Reshaping a nanobody against FliJ

The target is the flagellar protein FliJ from Pseudomonadota: MKTLQSLYKIATKKVEESQEEIAKIVDVMQQMDDRERKLLNQIDYEYGNATSQSDALLYSFAGKFSEKSKDEIEDIKKARVDAKKILAEKREKLRVRFAEQKRYEILIERKRLEFKKSEQKKEQAELDELSSVRHILSEADS

The starting nanobody, numbered sequentially along its chain, is: EVQLVESGGGLVQAGGSLRLSCVASGITSSLRNMAWYRQPPGNERDWVATIILDLTIYADSVKGRFTVSRDNAKNTLYLQMNSLEPEDTATYYCWDRSRDIWGQGTLVTVSS

Structure prediction before any mutation:
Amino acid sequence: MKTLQSLYKIATKKVEESQEEIAKIVDVMQQMDDRERKLLNQIDYEYGNATSQSDALLYSFAGKFSEKSKDEIEDIKKARVDAKKILAEKREKLRVRFAEQKRYEILIERKRLEFKKSEQKKEQAELDELSSVRHILSEADS
Amino acid sequence: EVQLVESGGGLVQAGGSLRLSCVASGITSSLRNMAWYRQPPGNERDWVATIILDLTIYADSVKGRFTVSRDNAKNTLYLQMNSLEPEDTATYYCWDRSRDIWGQGTLVTVSS
């Protein structure tokens, strides 16, 4: 039969696993944002370069790059929507796992307090018995 | 004109392995946002795995047994299926989520 501490350790490991999953998704979403930003900046750069040099071949390159980059940006936008849905699902799973971990934490603290209370009762009973012995001895000397 | 064609299905013994392929044809495809689904006989389609850029995510029922990979040079998405069980019997589909295009499917039958 598993101890309460063992159940808490299992719940903690599940929380850590969910946190790792969430971190990976957040990292991928950051990569999506970075890639989109880089593509947009590079489109602007290629048109600016073509304009500054008044070069027909550079305009043609900039146009082709822009069309290909727009396709990638559209894919990124759709992937971001899906990643947000997955992230929301994983965050809800984490919330459930945190709740379970917290329940075990509360039970462990309750048992700790009950033990402390039991030890205080033992100490008080020993002090009461000692006082009774001292009283008896005091009466015998009178 | 993007078309997805799955292949690699067949009959396999329990505990065996199969590798499914999903080839994109008709245009250069990035295969950046793709998924594998399966439809067991007489049941609804079930999600199997998703690949979004560098992120791969699996249904709990296949995690650790199935692996998705991508070969951009061949415009091909793979599903490596190991430790197959009869419950994995289904028609397997790939889905290009960006374009909302499905393949026709490939049947996998796992015998006991």

Every structure here, and every gain, loss or tie in binding, is a computational estimate rather than a measurement.

Which way does affinity move with threonine in place of the nanobody's Ser98, in CDR3? Prediction: it stays about where it is. Threonine keeps serine's backbone hydrogen bond to the target's Lys78 and adds packing against Asp75 and Lys78, while the binder's Arg99 gains a salt bridge to Asp71. These extra contacts bring no clear benefit, so serine stays.

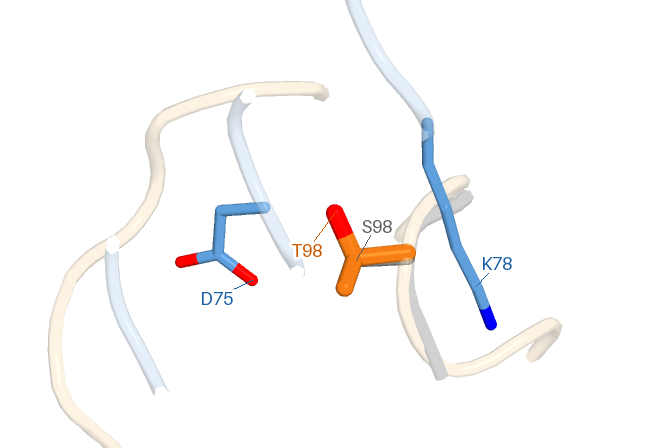
Threonine (orange) in place of Ser98 (gray), with the target's Asp75 and Lys78 (blue). These views use one predicted model apiece and draw its polar contacts as dashes; some don't hold up in repeat predictions, and the text doesn't count them.

What should we expect from tyrosine in place of Leu53, in CDR2? Prediction: much stronger binding. Both side chains pack against the target's Met32, and the binder's Arg32 loses a salt bridge to Asp75, so the contacts alone do not explain the gain. The broad aromatic ring may cover this part of the helical surface better. This candidate becomes the parent sequence.

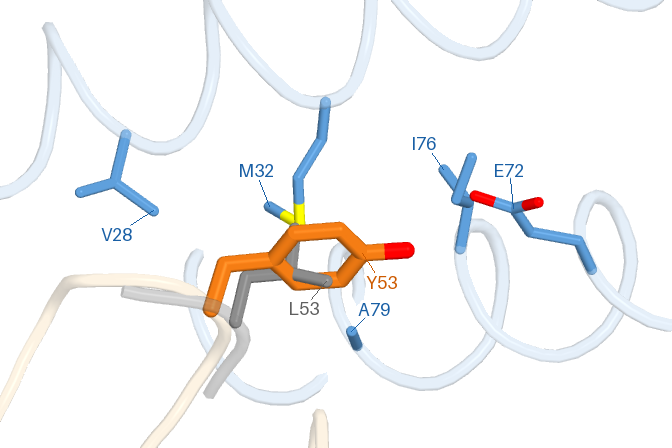
Tyrosine in place of Leu53, with the target's Val28, Met32 and Ile76.

Is tryptophan in place of Asn33, in CDR1, a good idea? Prediction: a bad one, with binding falling sharply. Asparagine packs against the target's Ala79 and hydrogen-bonds to Asp82. With tryptophan, no reliable bound arrangement emerges, perhaps because the large ring cannot fit so close to the helix. Asparagine stays.

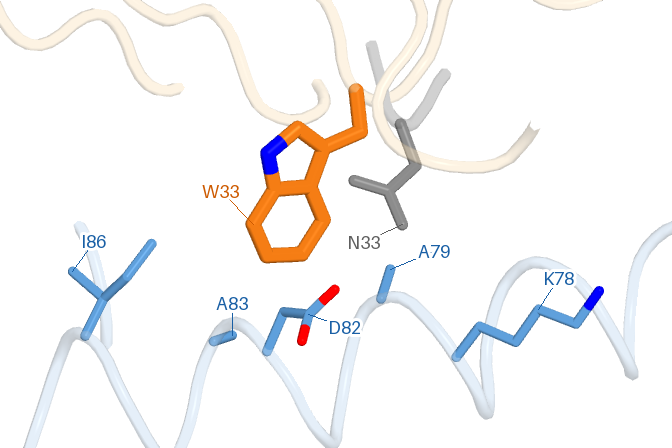
Tryptophan in place of Asn33, with the target's Ala79 and Asp82.

Does serine in place of Asn33 improve the fit? Prediction: no, binding becomes far weaker. Serine still hydrogen-bonds to the target's Asp82 but no longer packs against Ala79, and small gains at the binder's Arg32 and Arg97 do not compensate. The site seems to need a polar side chain of just the right size, so the parent sequence is unchanged.

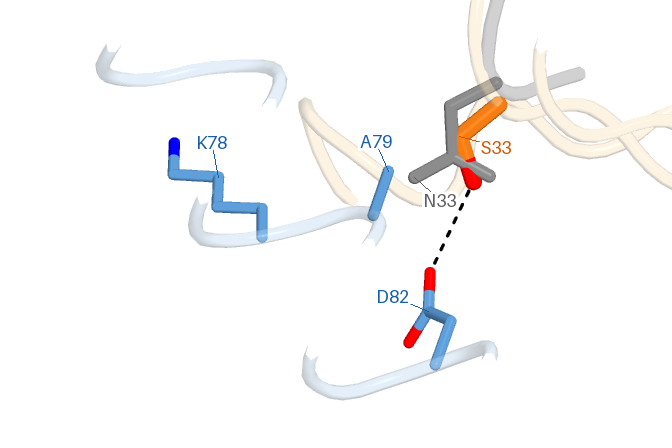
Serine in place of Asn33, with the target's Ala79 and Asp82.

How does histidine in place of Arg97, in CDR3, rank against the parent sequence? Prediction: below it. Arginine's salt bridge to the target's Asp82 gives way to a hydrogen bond and packing, and the binder's Asn33 loses contact with Ala79, although Arg32 regains its bridge to Asp75. Histidine is mostly uncharged at neutral pH and is probably a poorer partner for the carboxylate. Arginine stays.

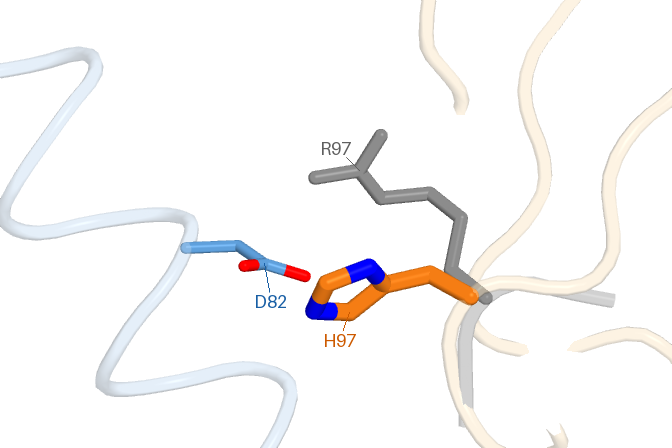
Histidine in place of Arg97, with the target's Asp82.

Is proline in place of Ile57, in CDR2, an upgrade? Prediction: no, a large downgrade. Proline packs against the target's Ile86 just as isoleucine does, and the binder's Ile52 and Ser98 even gain contacts. The cause may instead lie in the backbone, which proline constrains and deprives of an amide hydrogen. The substitution is dropped.

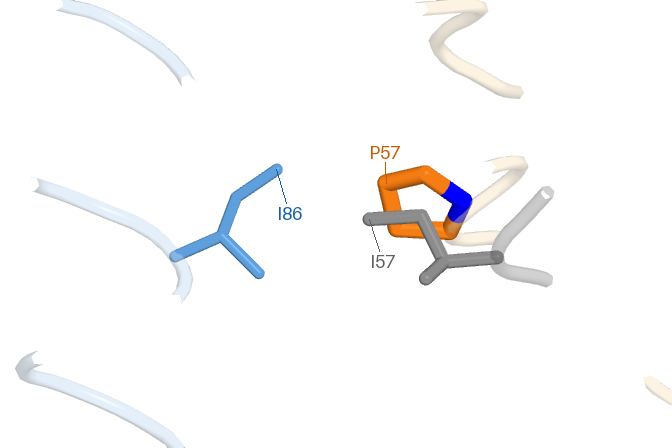
Proline in place of Ile57, with the target's Ile86.

Where does affinity go with valine in place of Ile52, in CDR2? Prediction: steeply down. Isoleucine packs against the target's Asp82 and Ala83, whereas the valine candidate finds no convincing way to sit on the target. Valine is only one carbon smaller, which suggests that reach matters here. Isoleucine stays.

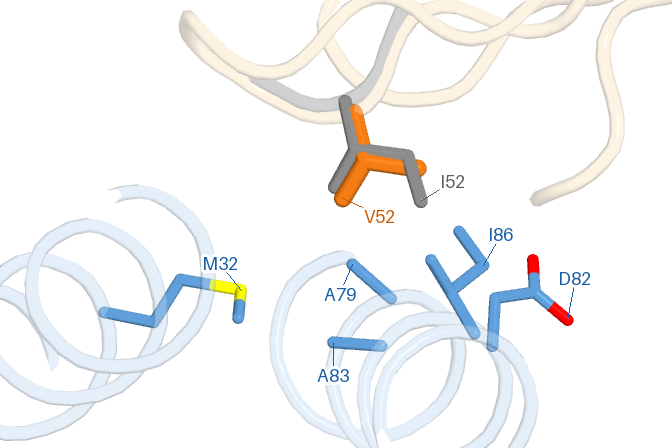
Valine in place of Ile52, with the target's Ala79, Asp82 and Ala83.

What would valine in place of Tyr53 do to binding? Prediction: weaken it greatly. Valine keeps tyrosine's contact with the target's Met32 and also touches Val28, so no lost partner accounts for the drop. A short, branched side chain probably buries much less surface than a ring. Tyrosine stays.

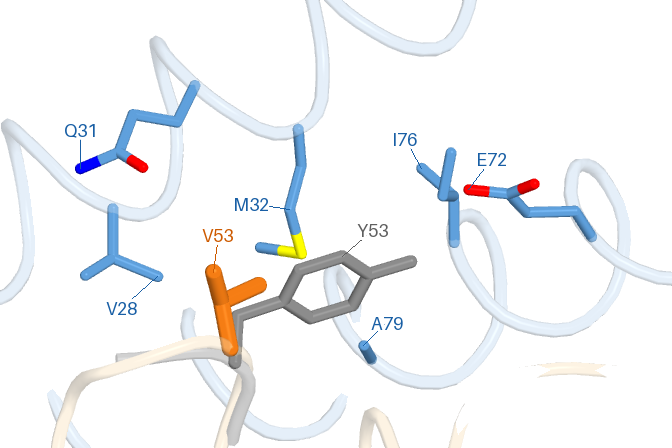
Valine in place of Tyr53, with the target's Val28, Gln31 and Met32.

Leucine in place of Ile57: good idea or bad? Prediction: neither, as binding holds about steady. Both isomers pack against the target's Ile86, suggesting that this hydrophobic contact tolerates a change in branching. The parent sequence keeps isoleucine.

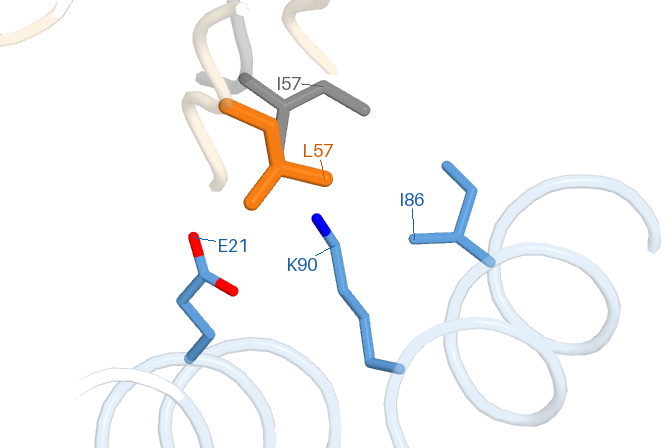
Leucine in place of Ile57, with the target's Ile86 and Lys90.

Does tyrosine in place of Arg32, in CDR1, complement the target better? Prediction: yes, binding improves. Arginine forms a salt bridge with the target's Glu72 but sits near the target's positively charged Arg35. Tyrosine hydrogen-bonds to Glu72 and packs against Glu72, Asp75 and Ile76. The binder's Ser30 and Ile52 also gain contacts, while Ser98 loses its backbone bond to Lys78. Added packing and relief from repulsion may both help. This candidate, with tyrosines at 32 and 53, is the new parent sequence.

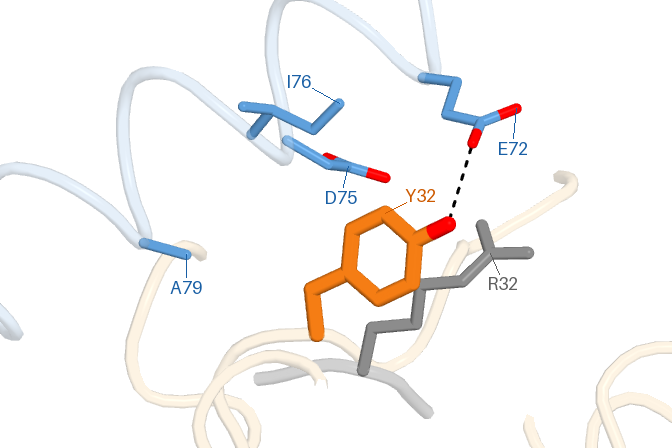
Tyrosine in place of Arg32, with the target's Glu72, Asp75 and Ile76.

Where does leucine in place of Tyr53 rank? Prediction: below the parent sequence. Restoring the original residue preserves packing against the target's Val28, Gln31 and Met32. Elsewhere, the binder's Ser98 regains its bond to Lys78, but Ser30 loses a backbone bond to Asp75 and Arg97 loses packing against Asp82. The ring again seems to fill the site better, and tyrosine stays.

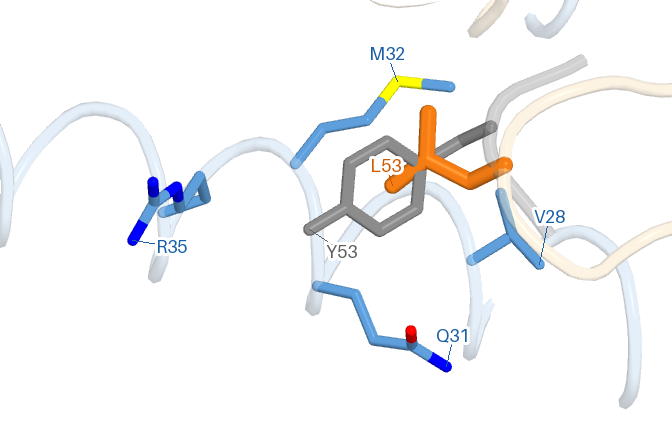
Leucine in place of Tyr53, with the target's Val28, Gln31 and Met32.

Is tyrosine in place of Ser30, in CDR1, an upgrade? Prediction: more of a sidegrade. The backbone hydrogen bond to the target's Asp75 survives. Serine's other contacts with Asp75 are exchanged for packing against Asp71 and Glu72 and a hydrogen bond to the target's backbone at Lys68, while the binder's Arg97 loses packing against Asp82. The trade appears even, so serine stays.

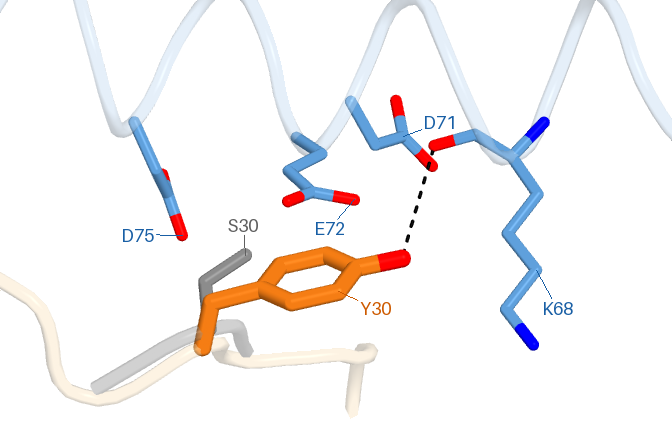
Tyrosine in place of Ser30, with the target's Lys68, Asp71, Glu72 and Asp75.

Which way does affinity move with serine in place of Ile52? Prediction: far downward. Isoleucine lies against the target's Ala79, Asp82 and Ala83, while serine only grazes Val28, Met32 and Ala79. The binder's Tyr53 and Ser98 gain contacts, but Asn33 loses its bond to Asp82 and Ser30 loosens its hold on Asp75. As with valine, a smaller side chain probably leaves a gap. Isoleucine stays.

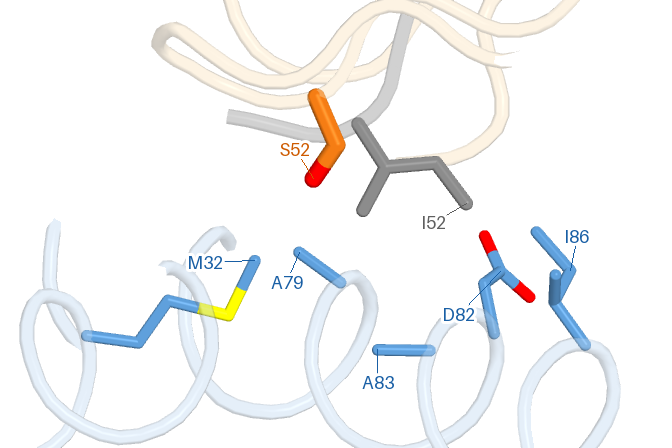
Serine in place of Ile52, with the target's Ala79, Asp82 and Ala83.

What should asparagine in place of Tyr32 do to binding? Prediction: weaken it greatly. Tyrosine engages the target's Glu72, Asp75 and Ile76, but asparagine makes no lasting contact. The binder's Ser30 also lets go of Asp75, although Ser98 recovers its bond to Lys78. Avoiding a positive charge is apparently not enough, and the side chain must also reach the helix. Tyrosine stays.

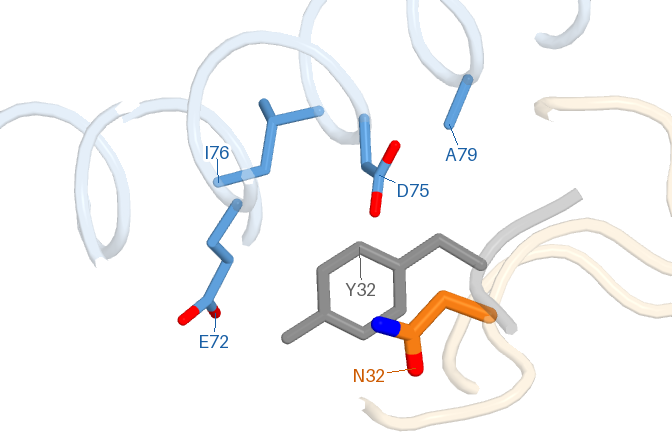
Asparagine in place of Tyr32, with the target's Glu72, Asp75 and Ile76.

Is tryptophan in place of Tyr53 a good idea or a bad one? Prediction: neither, with binding about level. Tryptophan keeps the packing against the target's Val28, Gln31 and Met32, extends it to Arg35 and Ile76, and hydrogen-bonds to Gln31. The binder's Ser98 regains its bond to Lys78, but Tyr32 and Arg97 lose packing against Asp75 and Asp82, respectively. Either ring seems to serve, and tyrosine is retained.

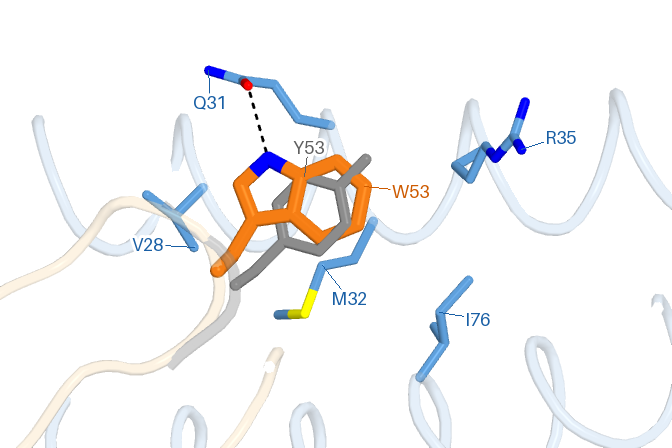
Tryptophan in place of Tyr53, with the target's Val28, Gln31, Met32, Arg35 and Ile76.

The best design overall carries tyrosine in place of both Arg32 and Leu53, and is predicted to bind far better than the starting nanobody: EVQLVESGGGLVQAGGSLRLSCVASGITSSLYNMAWYRQPPGNERDWVATIIYDLTIYADSVKGRFTVSRDNAKNTLYLQMNSLEPEDTATYYCWDRSRDIWGQGTLVTVSS

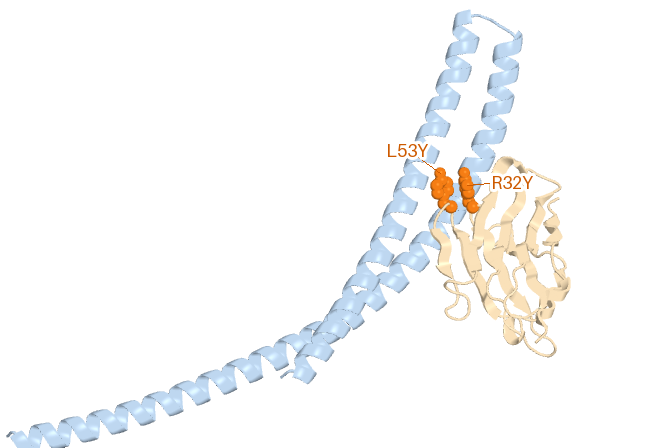
The final complex, with the target in pale blue, the binder in pale orange and the substituted side chains as orange spheres.

Against FliJ, the predictions favor aromatic side chains at binder positions 32 and 53. Tyr32 combines a hydrogen bond to the target's Glu72 with packing along Asp75 and Ile76. At 53, tyrosine or tryptophan covers the target's Val28, Gln31 and Met32. They also favor isoleucine at 52, against the target's Ala79, Asp82 and Ala83, and isoleucine or leucine at 57, against Ile86. The target's Asp82 is best met by the binder's Asn33 and Arg97. The binder's Leu55 packs against Ile25 and Val28 but is untested, while positions 30 and 98 tolerate the substitutions tried.

The changes to avoid, by these estimates, are shrinking the binder's side chains at 32, 52 or 53, resizing Asn33 in either direction, trading Arg97 for histidine and putting proline at 57. Tyrosine is also favored over arginine at 32, where a positive charge sits close to the target's Arg35.